The starting design is a 120-residue nanobody modelled against an inhibitor I9 domain-containing protein from Capnocytophaga, lying across the target's strands and neighbouring loops.

Target sequence: MNKFFLISIGLMLFSCKTLQKKVEQRDTDTLILLYEAATPTASLKKEFAKYGAEILYEYKNINGFAIRIPKEKSLEQAKTHFSKVKGVLSVEKDEKVEINQ

Starting design: QVQLVESGGGLVQAGGSLRLSCAASGFPVSRYLNGWYRQAPGKQRELVAAITSSGTANYADFVEGRFTISRGNAKNTVYLQMNSLSVEDTAVYYCATLRLLSGRPPEVYWGQGTQVTVSS

Computed backbone of the complex, before any changes:
């Protein structure tokens, strides 16, 4: 068998490893974050910016944010990260599908 | 139509307990993020406790282990067990459901509120 076959196998294994690291299959790219009312929202916005998260919505009447996590970052790691931020009470993944399909 | 109805509020002495109920109709509570909020006179409404669709409960720091949020899926009801109540817990308590809609702003549904009054 020629050298092209062996090279293709090697590239596939390397590509699979790289793809698994790079690609997280996500139902959504959004986290819903609820915070304690006493929390300065400016401090939370600073944390979002530092992480590279985009604020989609701010809901002061429920003490909440909807934030978009960068595609190259793990959604589960982002959820864990923000759950440890002072004043954050709850972090939940946004549901991707509503029943009215 | 989506509806939330709170009950279980009332007058209680400091150190006492109350169990609030939030009966939901029009959707299953287990599917969404549910929360209890409170508002004392002249103050902003504040999050007390939340329970996620997966059943994870979280509490504001002022709760200090005194309250427990839970739900009964068979009765489609969210609960707040409140123990060791103090005068500072006096407020109208509201339940809320956050209906999370991908690509759209979340919808928030509120109950009418139930009064909790803690006497010293």
């Amino acid at each position: 068998m020629n050298k092209f076959f062996l090279i293709s196998i090697g590239l596939m294994l390397f590509s699979c490893k790289t793809l698994q690291k790079k690609v997280e299959q996500r139902d959504t790219d959004t986290l819903i974050l609820l915070y304690e009312a006493a929390t300065p929202t400016a401090s939370l916005k600073k944390e979002f910016a530092k992480y590279g998260a985009e604020i989609l919505y701010e809901y002061k009447n429920i003490n909440g944010f909807a934030i978009r996590i960068p595609k190259e970052k793990s959604l589960e790691q982002a959820k864990t990260h923000f759950s440890k931020v002072k004043g954050v009470l709850s972090v939940e993944k946004d549901e991707k599908v509503e029943i009215n399909q | 139509q989506v509806q939330l109805v709170e009950s279980g509020g009332g007058l209680v002495q400091a150190g006492g307990s109350l169990r609030l109920s939030c009966a939901a109709s029009g959707f299953p509570v287990s599917r969404y993020l549910n929360g209890w909020y409170r508002q004392a006179p002249g103050k902003q409404r504040e999050l007390v406790a939340a329970i996620t669709s997966s059943g994870t409960a979280n509490y504001a720091d002022f709760v200090e282990g005194r309250f427990t949020i839970s739900r009964g899926n068979a009765k489609n009801t969210v609960y707040l067990q409140m123990n060791s109540l103090s005068v500072e817990d006096t407020a109208v308590y509201y339940c809320a459901t956050l209906r999370l809609l991908s690509g759209r702003p979340p919808e928030v549904y509120w109950g009418q509120g139930t009064q909790v009054t803690v006497s010293s």

Numbering runs sequentially along each chain, not by an antibody scheme. The binder's Tyr37, Leu98, Val108 and Trp110 gather around target Ile62, while its Leu33 and Leu47 cover target Leu34. CDR2 hydrogen-bonds to target Leu89 and Glu92, and CDR3 reaches over target Ile32, Tyr57, Tyr59, Asp94 and Lys96. Every structure and outcome here is computed, with no experimental confirmation. All mutations are in the binder, and each mutant is made from, and compared with, the best design so far, called the baseline.

## Mutant 1

Is Leu100Phe expected to keep, gain or lose binding? It is likely to keep it, and the baseline stands. The CDR3 phenylalanine rests against target Ile32 and Asp94, as leucine does, while binder Ser102 loses contact with target Lys96. The ring apparently fits without adding anything useful.

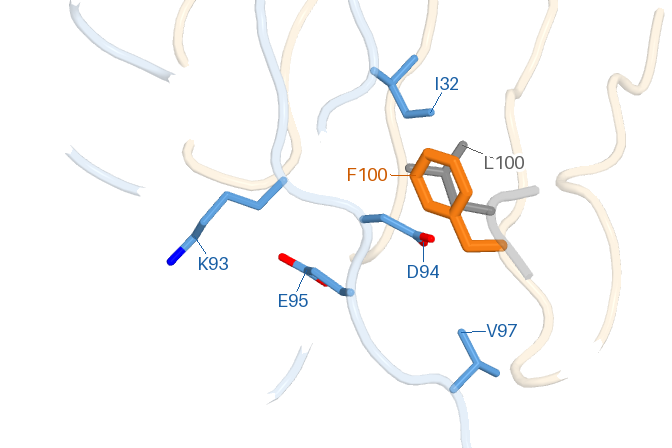
Leu100Phe near target Ile32 and Asp94, with the old side chain gray, the new one orange and target residues blue. Only one of the repeated predictions is pictured each time, with dashes for its possible hydrogen bonds; the discussion ignores those that don't recur across predictions.

## Mutant 2

Does Asn58Met/Leu101Ile improve predicted binding? No, it is a regression. In the baseline, CDR2 Asn58 lies against target Leu89 and hydrogen-bonds to its backbone, while CDR3 Leu101 only grazes target Asp94 and Glu95. The mutant cannot be placed reliably on the target, and this pair alone cannot show which mutation is responsible.

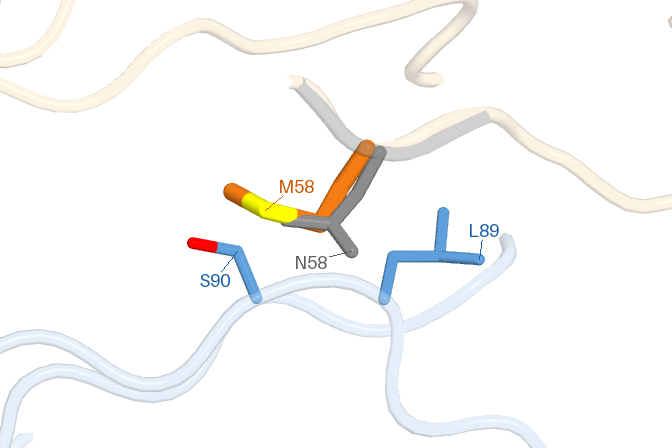
Asn58Met beside target Leu89 and Ser90.

## Mutant 3

If Leu98His were built, would it beat the baseline? Probably not; it is predicted to fall short. CDR3 Leu98 belongs to the hydrophobic cluster around target Ile62. A polar ring may suit that cluster poorly, though the mutant has no dependable modelled placement to confirm this.

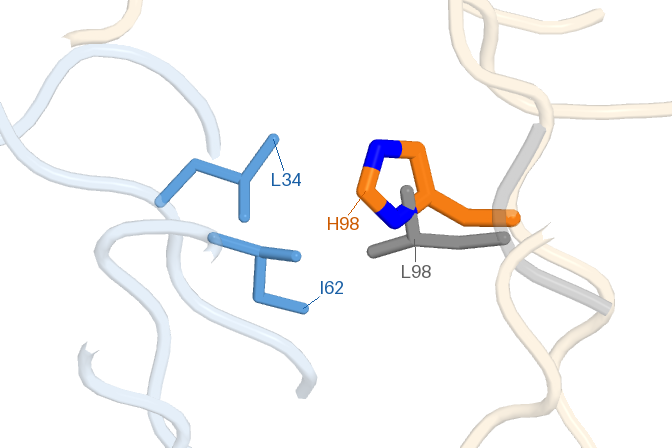
Leu98His with target Leu34 and Ile62.

## Mutant 4

Would I be glad or sorry to order Leu98Thr/Leu101Ile? Neither; predicted binding is about unchanged, so the baseline stays. Thr98 only brushes target Ile62, and Ile101 remains marginal, near target Asp94. Position 98 seems to tolerate a small branched residue, at least in this pairing.

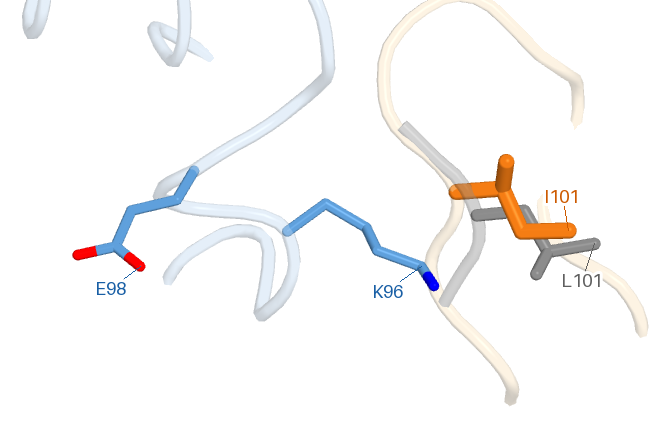
Leu101Ile near target Lys96 and Glu98.

## Mutant 5

True or false: Arg104Ser and the baseline are predicted to bind about equally? True, and the mutation is set aside. CDR3 Arg104 skims target Tyr57, and serine finds no lasting partner, so there is probably little to lose here.

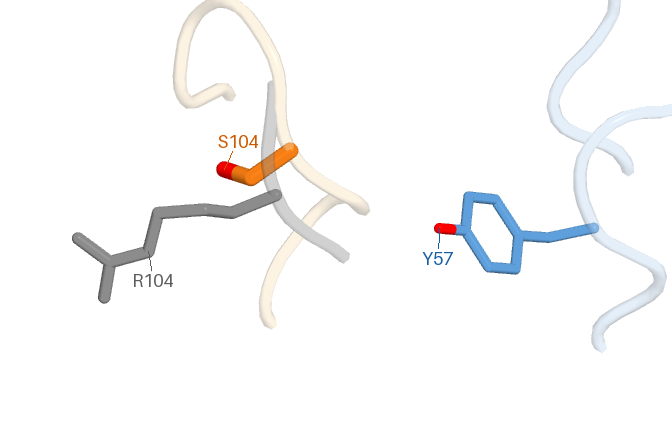
Arg104Ser beside target Tyr57.

## Mutant 6

Suppose Leu100Tyr were present: would predicted binding change? No, it is about as good as before, and leucine stays. Tyrosine retains contact with target Ile32 and Asp94 and also reaches Thr30 and Tyr57. As with phenylalanine, there seems to be room for a ring but no reward for it.

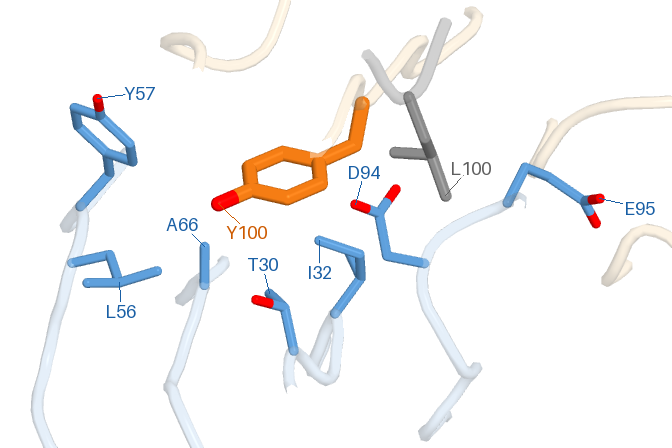
Leu100Tyr among target Thr30, Ile32, Tyr57 and Asp94.

## Mutant 7

Is Asn58Trp expected to keep, gain or lose binding? It is likely to lose binding. A bulky indole may be unable to reproduce asparagine's close fit and hydrogen bond to the backbone of target Leu89. The mutant's placement is uncertain, so its own contacts are unknown.

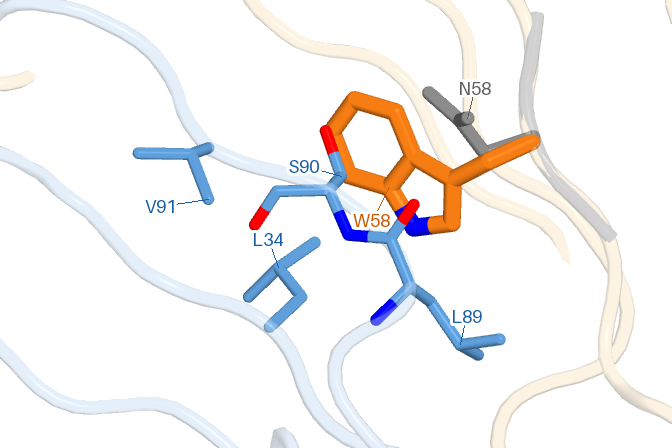
Asn58Trp, overlaid on the baseline's pose, near target Leu34, Leu89 and Ser90.

## Mutant 8

Does Asn58Met alone improve predicted binding? No, it is a regression, again without a reliable placement, so this mutation does harm even without Leu101Ile. Methionine and tryptophan both fall short, suggesting that the site beside target Leu89 prefers a compact, polar side chain.

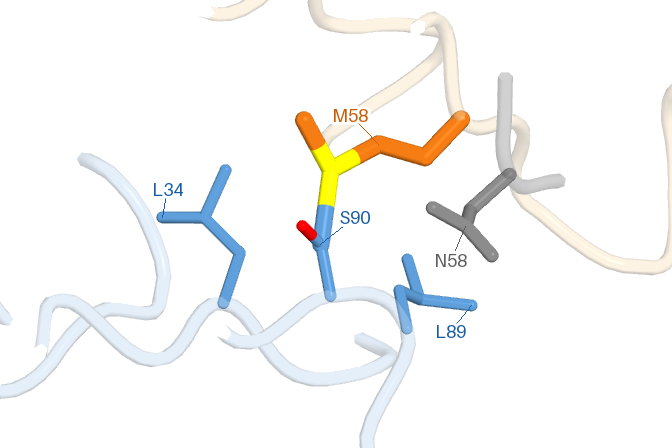
Asn58Met with target Leu34, Leu89 and Ser90.

## Mutant 9

If Tyr32His/Ser102Gly were built, would it beat the baseline? Most likely, yes; predicted binding improves, and both mutations enter the baseline. In CDR1, Tyr32 hardly reaches target Glu98, whereas His32 settles against target Val97, and binder Phe27 now meets target Ile99. In CDR3, Ser102's contact with target Lys96 gives way to a hydrogen bond from the Gly102 backbone to target Asp94. Glycine's flexibility may permit that approach, but this pair cannot apportion the credit.

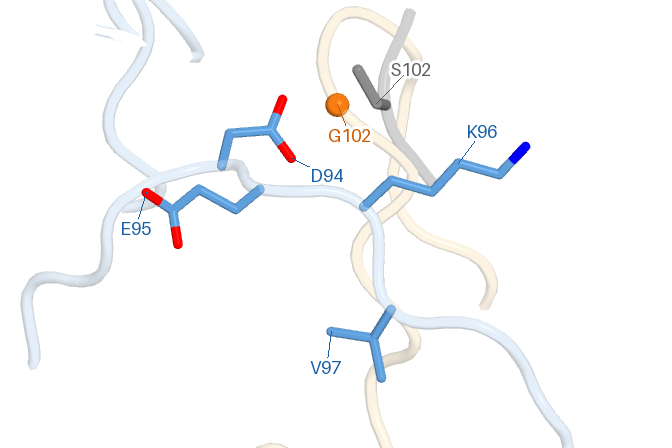
Ser102Gly near target Asp94, Lys96 and Val97.

## Mutant 10

Would I be glad or sorry to order Leu98Ile? Glad; predicted binding improves, and Ile98 joins the baseline. In this background, both leucine and isoleucine touch target Leu34 and Ile62, so the contacts do not explain the gain. Branching nearer the backbone may simply fit this hydrophobic patch more snugly.

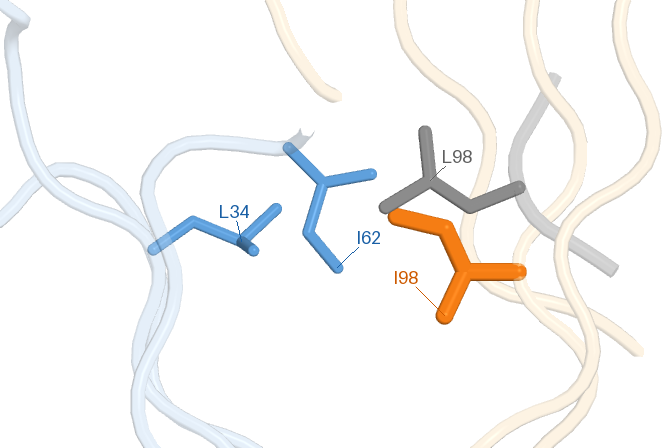
Leu98Ile with target Leu34 and Ile62.

## Mutant 11

True or false: Gly102Glu and the baseline are predicted to bind about equally? False; the mutant is predicted to bind far worse. The backbone hydrogen bond to target Asp94 disappears, and two negative charges now sit close together, probably repelling each other. Binder Arg99 also loses target Val97 and Ile99, and binder Ala60 loses target Glu36. New contacts from binder Leu33 to target Ile32 and binder Ser53 to target Glu92 do not compensate.

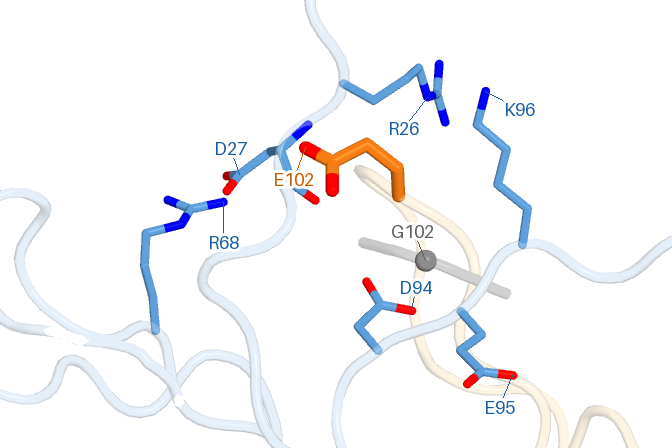
Gly102Glu near target Arg68, Asp94 and Glu95.

## Mutant 12

Suppose His32Tyr were present: would predicted binding change? Yes, it becomes far poorer, so histidine stays. The restored tyrosine gives up the contact with target Val97 and finds no stable replacement. This reversal shows that His32 matters in this background, perhaps because its smaller ring fits beside the target loop.

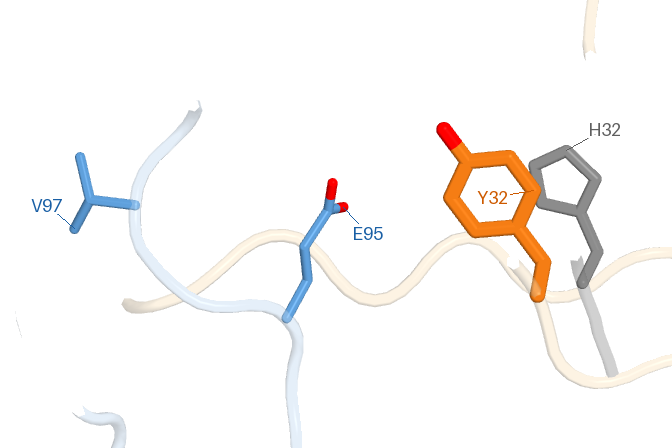
His32Tyr near target Glu95 and Val97.

## Mutant 13

Is Pro28Ile expected to keep, gain or lose binding? It is likely to keep it, and the baseline stands. CDR1 Pro28 leans on target Gln101, whereas isoleucine makes no consistent contact. That touch at the very end of the target chain seems dispensable.

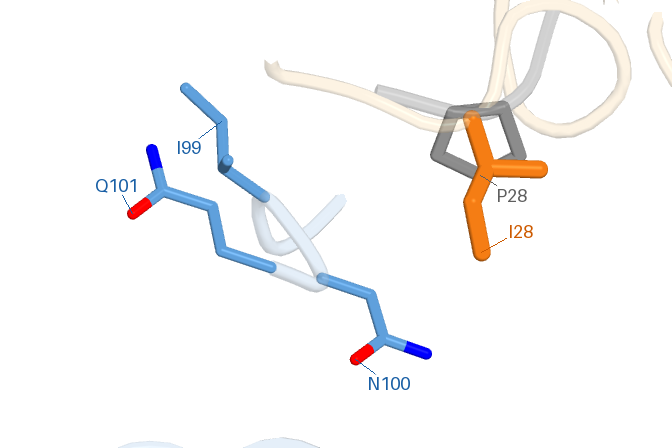
Pro28Ile near target Ile99, Asn100 and Gln101.

## Mutant 14

Does Pro106Val improve predicted binding? Yes, and it joins the baseline. This CDR3 valine still lies against target Tyr59 and adds a backbone hydrogen bond to it. Unlike proline, valine has a backbone NH to donate, which plausibly explains the gain. The improvement comes even though binder His32 loses contact with target Val97, and binder Arg99 with target Val97 and Ile99.

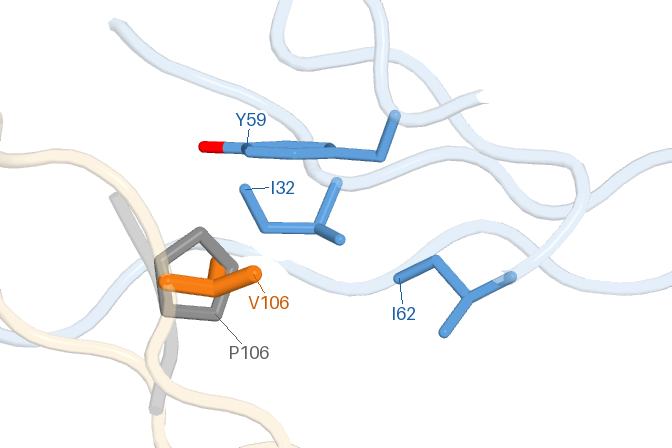
Pro106Val with target Ile32, Tyr59 and Ile62.

## Mutant 15

If Leu100Glu/Gly103Arg were built, would it beat the baseline? Probably not; it is predicted to fall far short. Leu100's hydrophobic contact with target Ile32 dwindles to glancing touches there and along target Glu92 to Val97, a stretch rich in acids. Gly103's backbone hydrogen bond to target Asp94 also goes, and arginine finds no steady partner. Either CDR3 mutation, or both, could be responsible.

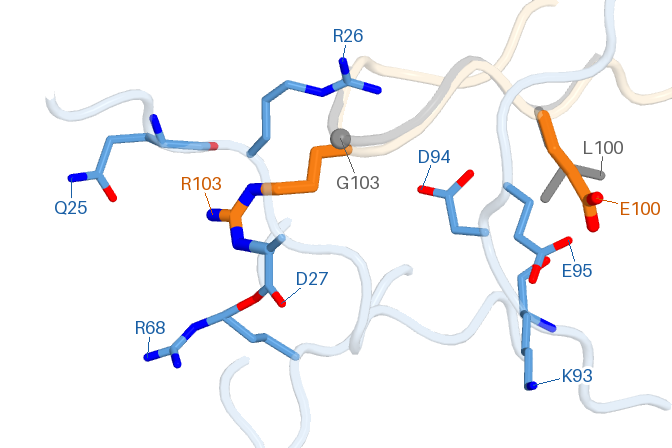
Leu100Glu/Gly103Arg near target Lys93, Asp94 and Glu95.

## Mutant 16

Would I be glad or sorry to order Pro105Phe? Sorry; predicted binding is far worse. CDR3 Pro105 sits against target Tyr57, which phenylalanine only brushes. Binder Val106 loses its hydrogen bond to target Tyr59, and binder Arg104 moves against target Tyr57, close to the like charge of target Arg68. A hydrogen bond gained between binder Ser53 and target Glu92 does not offset this. Proline's rigidity probably holds the loop in shape.

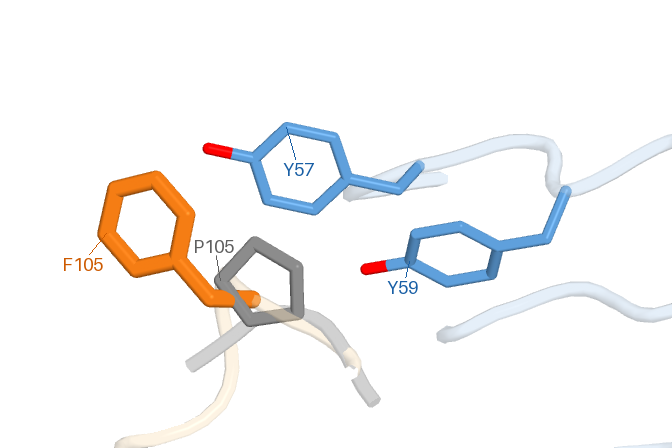
Pro105Phe with target Tyr57 and Tyr59.

## The best design

The best design carries Tyr32His/Leu98Ile/Ser102Gly/Pro106Val. It is predicted to bind far better than the start, with a confidently modelled interface.

Final sequence: QVQLVESGGGLVQAGGSLRLSCAASGFPVSRHLNGWYRQAPGKQRELVAAITSSGTANYADFVEGRFTISRGNAKNTVYLQMNSLSVEDTAVYYCATIRLLGGRPVEVYWGQGTQVTVSS

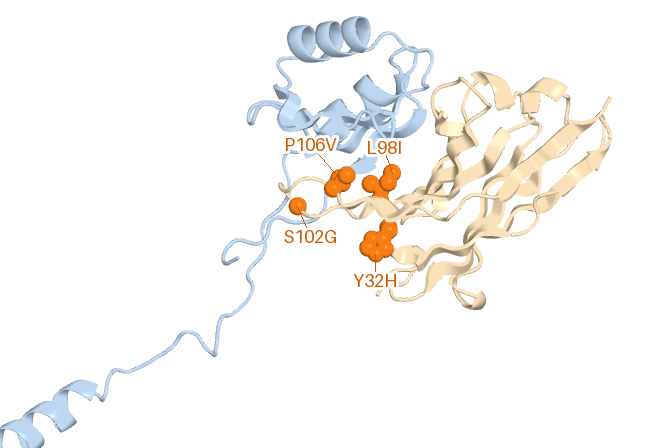
The final complex, with the target pale blue, the binder pale orange and side chains that differ from the start as orange spheres.

## What this target wants

The predictions favor hydrophobic cover for target Leu34 and Ile62. Isoleucine is the best residue tried at binder position 98, working alongside the unvaried Leu33, Tyr37, Leu47, Val108 and Trp110. Against target Ile32, binder Leu100 suffices, and aromatic rings bring no gain.

They also favor a CDR3 backbone available for hydrogen bonding: glycines at 102 and 103 for target Asp94, and valine at 106 for target Tyr59, with Pro105 retained against target Tyr57. Elsewhere in the binder, they prefer compact, polar Asn58 beside target Leu89, and histidine over tyrosine at 32, although its contact with target Val97 does not persist in the final model.

Binder positions 28 and 104 tolerate the changes tried. The predictions argue against large hydrophobic residues at 58, histidine at 98, an acid at 102, phenylalanine at 105 and the Leu100Glu/Gly103Arg pair.